# Side-chain edits in a nanobody modelled against a YCII-related domain protein

The target was a YCII-related domain protein from Actinomycetes.

Target sequence: MKYLLIMHMDPALWESLAAERQQEVFDGHDTFQEVIRESGEMVVTKALDFPVNTVTVKVRNGAVETAQGPYVPHESFLCGYYVVDVPSKERAVELAALIPDAKLTAVEVREVIHEAGAVV

Starting nanobody, the binder (numbered sequentially, like the target): QVQLQESGGGLVAAGGSLRLSCAASGNFDPRYPMGWYRQAPGKERELVASINFRGSAFYADSVKGRFTISRDNAKNTVYLAMASLKPEDTAVYYCAASDDNGWAAQFGYIKNPDYWGQGTQVTVSS

The two are predicted to dock like this:
């Protein structure tokens, strides 16, 4: 079964952290990737740009409209994700708890119920 | 071959300002994070500040609010604006770059730099 592990980050919280704490987050992602590569559970990971660099696109009355920034402004934002292939939801939750973002903000665990296209 | 060349070091009175520059040349990928390390006599080399190609920056706690890193991607050049300089900022400052595009790069952090400049001396007199 495949699960999306969705990382959220609060830019204000991130900037308030001492550099040592920020380095622990970086190292924790490297460690986590080693775990899921060795177990064969890793499918893909993506890190995203900051929300200030988002372009939101809408079509209204046949016209394309664009705006700078995320569709729903919020204190935290989707900053990246992992896709893992695991035997159960419980295993996906165990893996999510190893991601450093779970200690700072949160990691959402959501099952992938449909896939299409050539990914990776 | 990537080459990094620093300039702008020198002697300055405490409370003063300096601006360092580092130009990258050769087979340099503009997407590499770039930054500055420093080494004071008898100490280990430490990261001062780094920046990714999108302008996201990482700072050591000791320089936050006093130093500003910036980058001109068209010139493959990184700058370190140093203000409110203290005698403890006295060190050789090294430009560094990494081809590491891991998660840390999203936040501008350099891990295990692959390329180093020759260094430029900054001396802050009391």
């Amino acid at each position: 079964m495949k699960y999306l592990l969705i990382m959220h980050m609060d830019p204000a919280l991130w900037e308030s952290l001492a550099a040592e704490r920020q380095q622990e987050v970086f190292d924790g992602h490297d460690t986590f990737q080693e775990v899921i590569r060795e177990s064969g559970e890793m499918v893909v990971t993506k890190a995203l740009d900051f929300p200030v660099n988002t372009v939101t696109v809408k079509v209204r009355n046949g016209a394309v409209e664009t705006a700078q920034g995320p569709y729903v402004p919020h204190e935290s934002f989707l900053c990246g994700y992992y896709v893992v292939d695991v035997p159960s939801k419980e295993r996906a939750v165990e893996l999510a708890a190893l991601i450093p973002d779970a200690k700072l903000t949160a990691v959402e665990v959501r099952e992938v119920i449909h896939e299409a296209g050539a990914v990776v | 071959q990537v080459q990094l060349q620093e300039s702008g070091g020198g002697l300055v009175a405490a409370g003063g300002s300096l601006r360092l520059s580092c130009a990258a040349s050769g087979n340099f990928d503009p997407r590499y994070p770039m930054g500055w390390y420093r080494q004071a006599p008898g100490k280990e080399r430490e990261l001062v500040a780094s920046i990714n190609f999108r302008g996201s920056a990482f700072y050591a706690d000791s320089v936050k609010g006093r130093f500003t890193i910036s980058r001109d991607n068209a010139k493959n050049t990184v700058y370190l604006a140093m203000a409110s300089l203290k005698p403890e900022d006295t060190a050789v400052y090294y430009c560094a770059a990494s081809d590491d595009n891991g998660w840390a790069a999203q936040f501008g952090y350099i891990k295990n730099p692959d390329y180093w400049g020759q260094g430029t001396q900054v001396t802050v007199s009391s």

Every effect reported here rests on a computed assessment of a predicted interface, so neither structures nor outcomes were measured.

## 1. Ala104Tyr

The first variant replaced Ala104, in the binder's CDR3 loop, which touched only the target's helical Phe26. Predicted affinity increased greatly, and the variant became the template, the design on which further edits were made. Tyr104 kept the Phe26 contact, reached the target's Met9, Val25, His29 and Cys79, and hydrogen-bonded to its Asp101. The ring probably filled a largely nonpolar space that alanine had left empty, while offering its hydroxyl to a carboxylate.

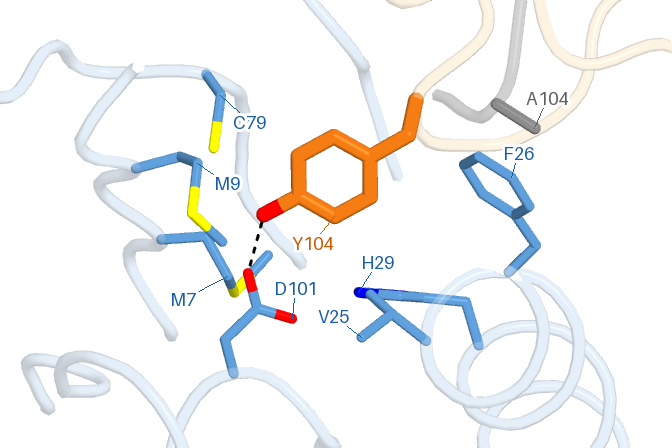
Ala104Tyr near target Val25, Phe26, His29 and Asp101, with the old binder laid onto the new pose (old side chain gray, new orange, target residues blue). Each close-up shows one of several predicted models, with close polar atoms joined by dashes; the discussion ignores those that don't recur across predictions.

## 2. Tyr104Ser

Serine was substituted for the same tyrosine, with its broad contacts and its bond to target Asp101. The edit was computed to be strongly unfavorable, and Tyr104 stayed. Like alanine, Ser104 reached only target Phe26. A hydroxyl evidently did not suffice without a ring to fill the space and carry it to Asp101.

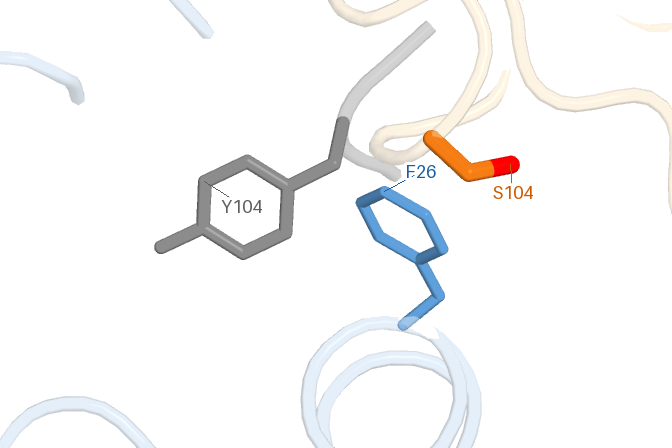
Tyr104Ser beside target Phe26, with the old binder laid onto the new pose.

## 3. Arg54Tyr

In the binder's CDR2, Arg54 formed a salt bridge with the target's loop residue Asp49 and also touched its Asn53. The tyrosine variant came out behind in the prediction and was set aside. Tyr54 made no lasting contact with the target, suggesting that a neutral ring could not replace a flexible, positive side chain beside the aspartate.

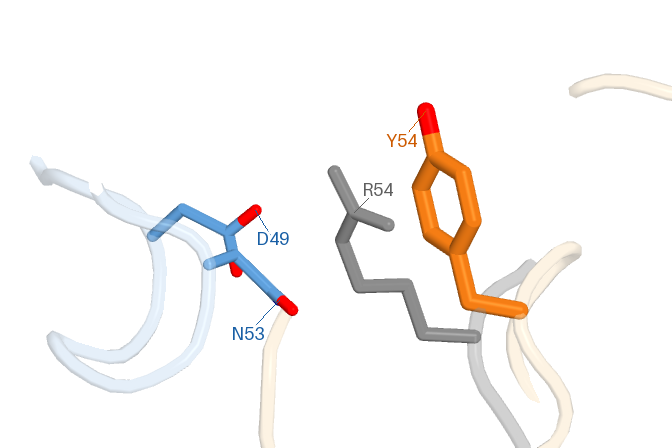
Arg54Tyr with target Asp49 and Asn53.

## 4. Tyr104His, Gln106Asp and Tyr109Asn

Three CDR3 residues changed together. Tyr104 lay between target Phe26 and Asp101, Gln106 hydrogen-bonded to the backbone of target Leu48 and touched Phe50, and Tyr109 rested against target Gln23 and Phe26, bonding to the former. By the model, this variant was far less likely to bind, and it was discarded. It could not be placed reliably on the target, so its contacts were unknown. Lost aromatic surface and the exchange of an amide donor for a carboxylate were both plausible causes, but could not be separated.

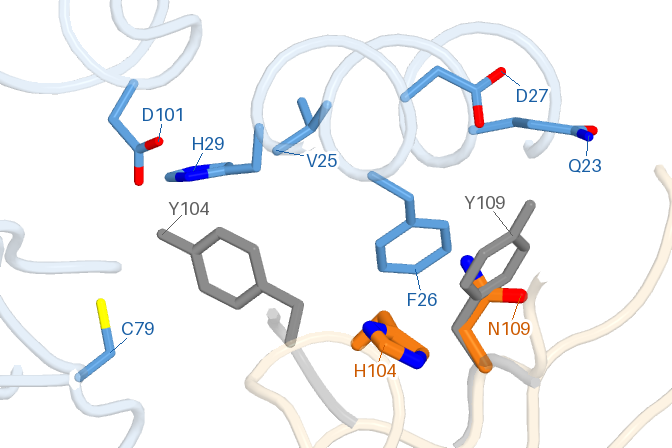
Tyr104His and Tyr109Asn near target Gln23, Phe26, His29 and Asp101, with the variant laid onto the earlier design's pose.

## 5. Tyr109His

The binder's Tyr109, in contact with target Gln23 and Phe26, was next edited alone. Histidine was predicted to stabilize the complex and entered the template. His109 stayed against Phe26 but lost both the contact and the hydrogen bond with Gln23. The contacts therefore did not explain the gain, although they suggested that this bond was dispensable.

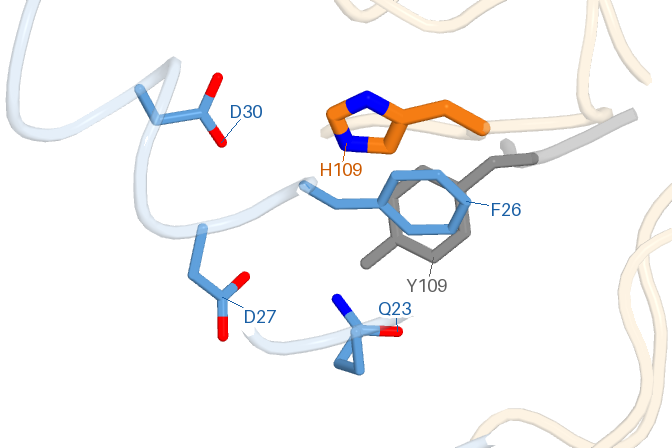
Tyr109His with target Gln23, Phe26, Asp27 and Asp30.

## 6. Phe58Ile

The ring of Phe58, in the binder's CDR2, lay across Ala19, Gln22 and Phe26 of a target helix. With isoleucine in its place, predicted affinity decreased, so the template was unchanged. Ile58 retained only Phe26. The smaller, branched side chain was still hydrophobic, but probably lacked the breadth to span successive helical turns.

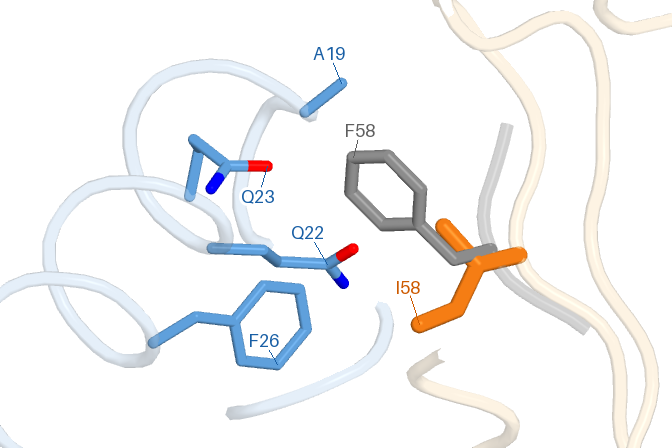
Phe58Ile with target Ala19, Gln22, Gln23 and Phe26.

## 7. Phe58Trp and Phe107Tyr

This variant altered two binder rings: Phe58, on the same helix, and Phe107 of CDR3, which touched the target's Met9, Trp14, Phe50 and Phe77. The pair was computed to be favorable, and both edits were carried forward. Trp58 added a contact with target Gln23 and a hydrogen bond to Gln22, while Tyr107 exchanged Met9 for Phe26. Elsewhere, the binder's His109 gained a hydrogen bond to target Asp30, whereas its Lys111 lost a salt bridge to that residue and approached the like-charged target Arg37. Wider coverage by the indole would agree with the isoleucine result, but neither edit was tested alone.

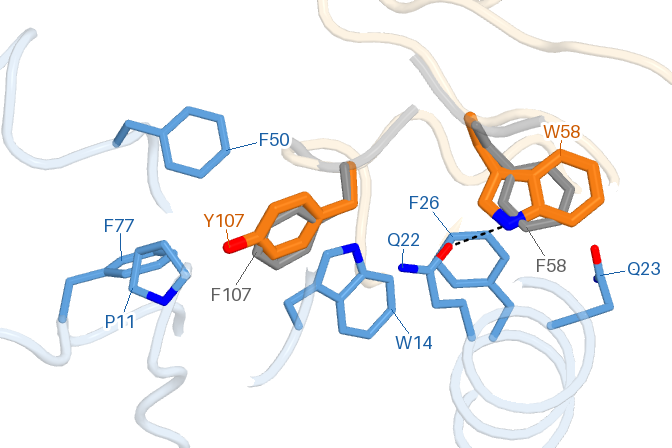
Phe58Trp and Phe107Tyr among target Trp14, Gln22, Gln23, Phe26, Phe50 and Phe77.

## 8. Tyr104Phe and Gln106Pro

Both edited binder residues had made hydrogen bonds, Tyr104 to target Asp101 and Gln106 to the backbone of target Leu48 and Cys79. The combination was predicted to destabilize the complex severely and was not kept. Phe104 still touched target Val25, Phe26 and His29, but lost Cys79 and Asp101. Pro106 lay against target Asp49 and Phe50 without either backbone bond, and several neighboring contacts shifted. Removing the polar groups probably cost the loop its anchors, although proline might also have distorted it, and the share of each edit remained unknown.

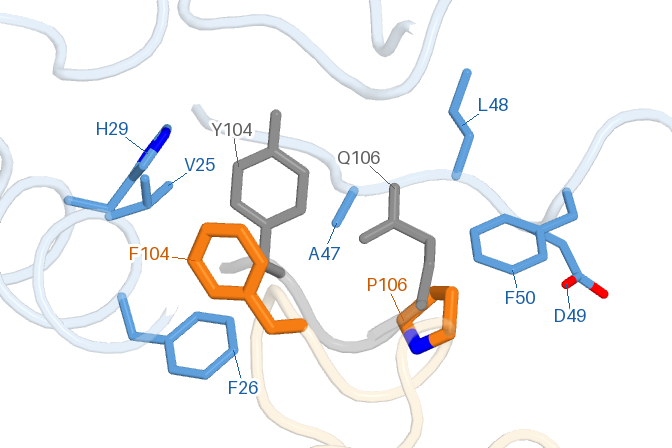
Tyr104Phe and Gln106Pro with target Val25, Phe26, His29, Leu48, Asp49 and Phe50.

## 9. Ser56Gly

Ser56, in the binder's CDR2, only grazed target Phe50. Replacing it with glycine left predicted affinity essentially unchanged, and the template kept its serine. Gly56 had no persistent target contact, so the original one appeared to contribute little.

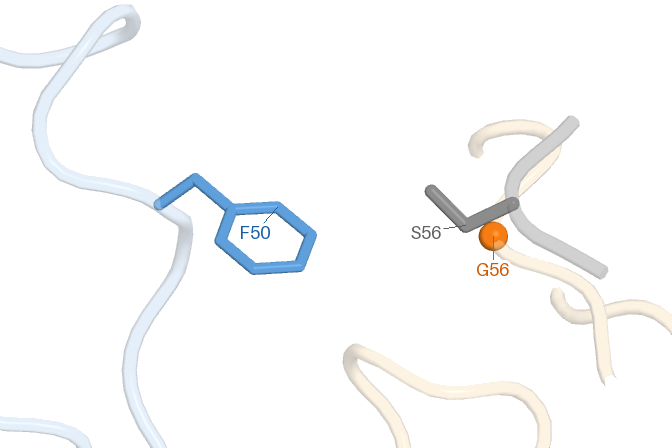
Ser56Gly near target Phe50.

## 10. Arg54Asp, Ser56Ala and Tyr107Asp

These edits affected the binder's Arg54, paired with target Asp49; Ser56, at the edge of target Phe50; and Tyr107, surrounded by target Trp14, Phe26, Phe50 and Phe77. The variant fell far behind in the prediction and was dropped. No dependable binding geometry emerged. Asp54 might have repelled Asp49, and Asp107 would have brought a charge into an aromatic cluster, but neither explanation was tested separately.

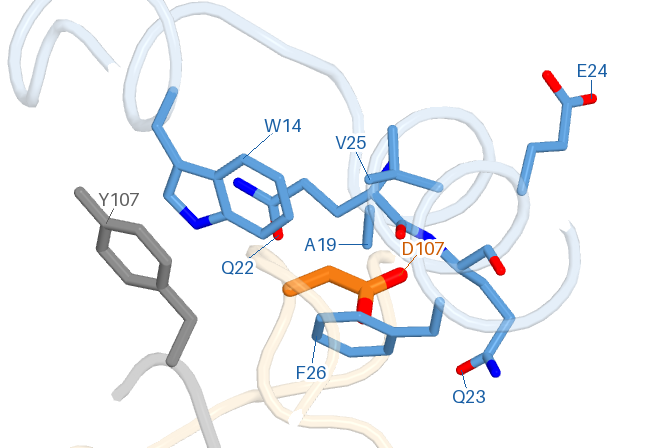
Tyr107Asp near target Trp14, Gln22 and Phe26, with the variant laid onto the earlier design's pose.

## 11. Asp100Glu

The binder's Asp100, in CDR3, had no regular contact with the target. Lengthening it to glutamate was computed to be neutral, and the edit was not adopted. Glu100 also stayed clear of the target, consistent with little effect from an edit that preserved charge outside the interface.

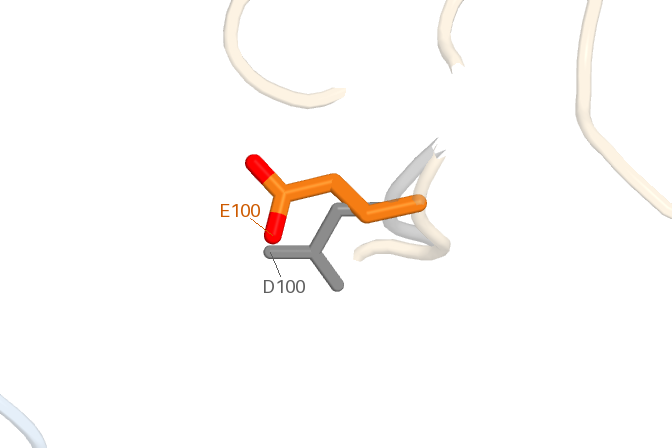
Asp100Glu, with no target residue close enough to be drawn.

## 12. Asp99Ser

The adjacent binder residue, Asp99, likewise lacked a consistent partner on the target. By the model, the serine variant was about as likely to bind as the template, which was retained. Ser99 gained no contact, and the negative charge here seemed unimportant.

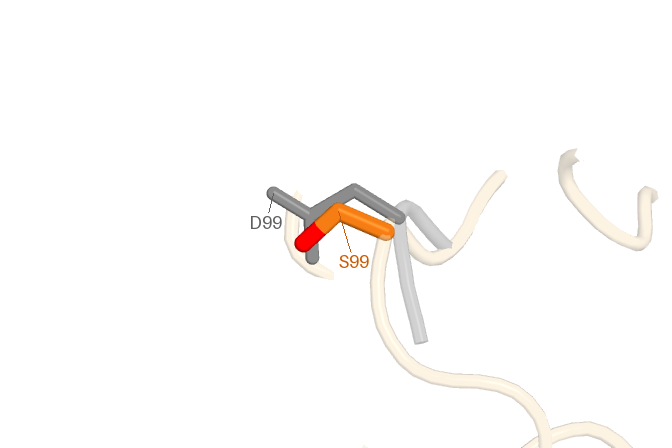
Asp99Ser, with no target residue near enough to appear.

## 13. Tyr59Phe, Trp103Tyr and Tyr107Ile

In the binder's CDR2, Tyr59 only brushed target Ala19. Trp103, in CDR3, touched the target's His29 and its strand residues Met7, Thr45, Ala47, Cys79, Gly80 and Tyr82, hydrogen-bonding to Thr45, while Tyr107 occupied the aromatic cluster. With all three replaced, predicted affinity decreased sharply, and the template stood. The model found no trustworthy arrangement of the two chains. Shrinking two well-embedded rings seemed a likelier cause than losing a peripheral hydroxyl, although no edit was isolated.

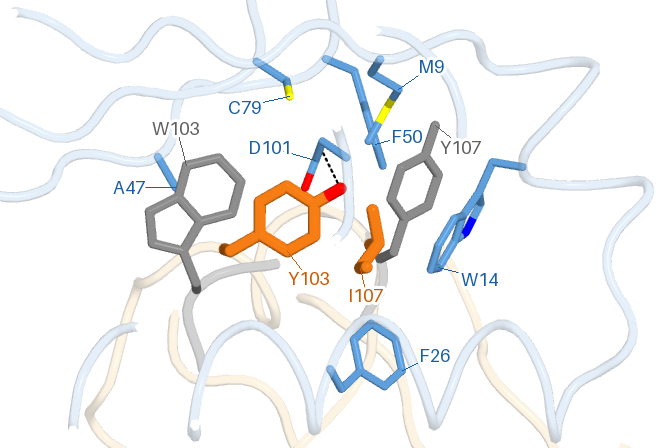
Trp103Tyr and Tyr107Ile with target Trp14, Phe26, Ala47, Phe50 and Cys79.

## 14. Arg54Thr

Threonine replaced the binder's Arg54, the salt-bridge partner of target Asp49. This was computed to be unfavorable, and arginine remained. Thr54 did not hold any target contact, and the binder's Gln106 lost its bond to the backbone of target Cys79. Since a large and a small neutral residue had both lowered predicted affinity, positive charge combined with reach was probably what mattered here.

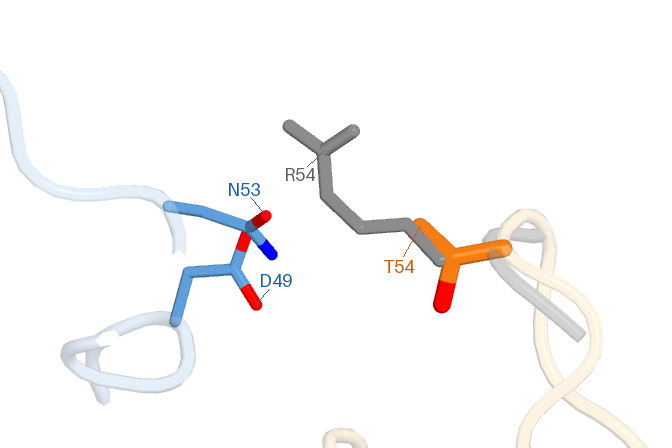
Arg54Thr with target Asp49 and Asn53.

## 15. Ser56Gly, Asp100Glu and Asn101Glu

Of these binder residues, Ser56 lightly touched target Phe50, while Asp100 and Asn101 in CDR3 made no sustained target contact. The variant came out ahead in the prediction and became the template. None of the new residues engaged the target steadily. However, the binder's Lys111 regained its salt bridge with target Asp30 and its Trp103 reached target Lys46, while Arg54 lay less closely against target Asp49 and Tyr107 lost target Phe77. The first two edits had each been neutral alone, which pointed to Asn101Glu or to the combination. Any effect was presumably indirect, perhaps through loop shape or charge, and the contacts did not settle it.

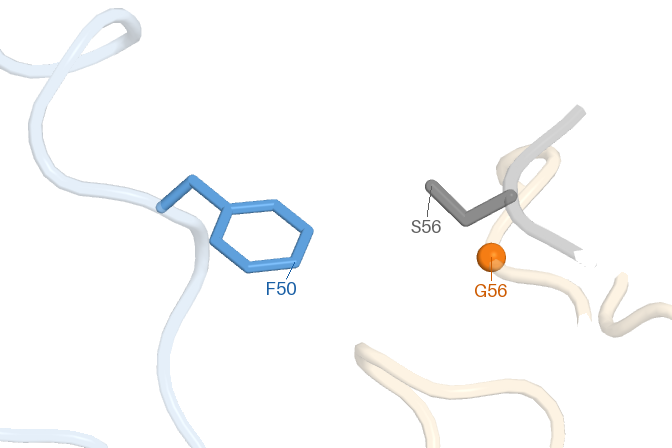
Ser56Gly near target Phe50.

## What the predictions favored against this target

Variant 15 was the best design overall, with a confidently modelled interface and a far higher predicted affinity than the starting nanobody. It carried Ser56Gly, Phe58Trp, Asp100Glu, Asn101Glu, Ala104Tyr, Phe107Tyr and Tyr109His.

Final sequence: QVQLQESGGGLVAAGGSLRLSCAASGNFDPRYPMGWYRQAPGKERELVASINFRGGAWYADSVKGRFTISRDNAKNTVYLAMASLKPEDTAVYYCAASDEEGWYAQYGHIKNPDYWGQGTQVTVSS

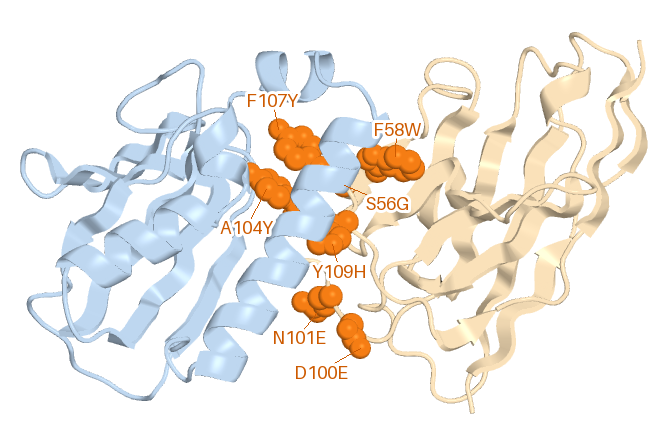
The whole final complex, with the target pale blue, the binder pale orange and side chains that differ from the start as orange spheres.

The predictions favored a set of aromatic side chains around target Phe26, secured by hydrogen bonds. The clearest preference was for tyrosine at binder position 104, whose ring met Val25, Phe26 and His29 and whose hydroxyl reached target Asp101. Position 58 suited a broad ring along the target helix, and histidine was preferred to tyrosine at 109.

Other supports were changed only in combination, so their roles were less certain: Trp103 on the target's strands, the Gln106 amide at the backbone of Leu48 and Cys79, and a ring at 107 beside Trp14 and Phe50. At the margins, the predictions favored the binder's Arg54 near target Asp49. Its Lys111 paired with target Asp30 and its framework Asp61 bonded to the backbone of target Ala19, though neither was edited.

The predictions argued against small residues at binder position 104, isoleucine at 58, neutral replacements at 54, and combined edits that stripped rings or hydrogen-bond donors from CDR3. Positions 56, 99 and 100 tolerated the single edits tried.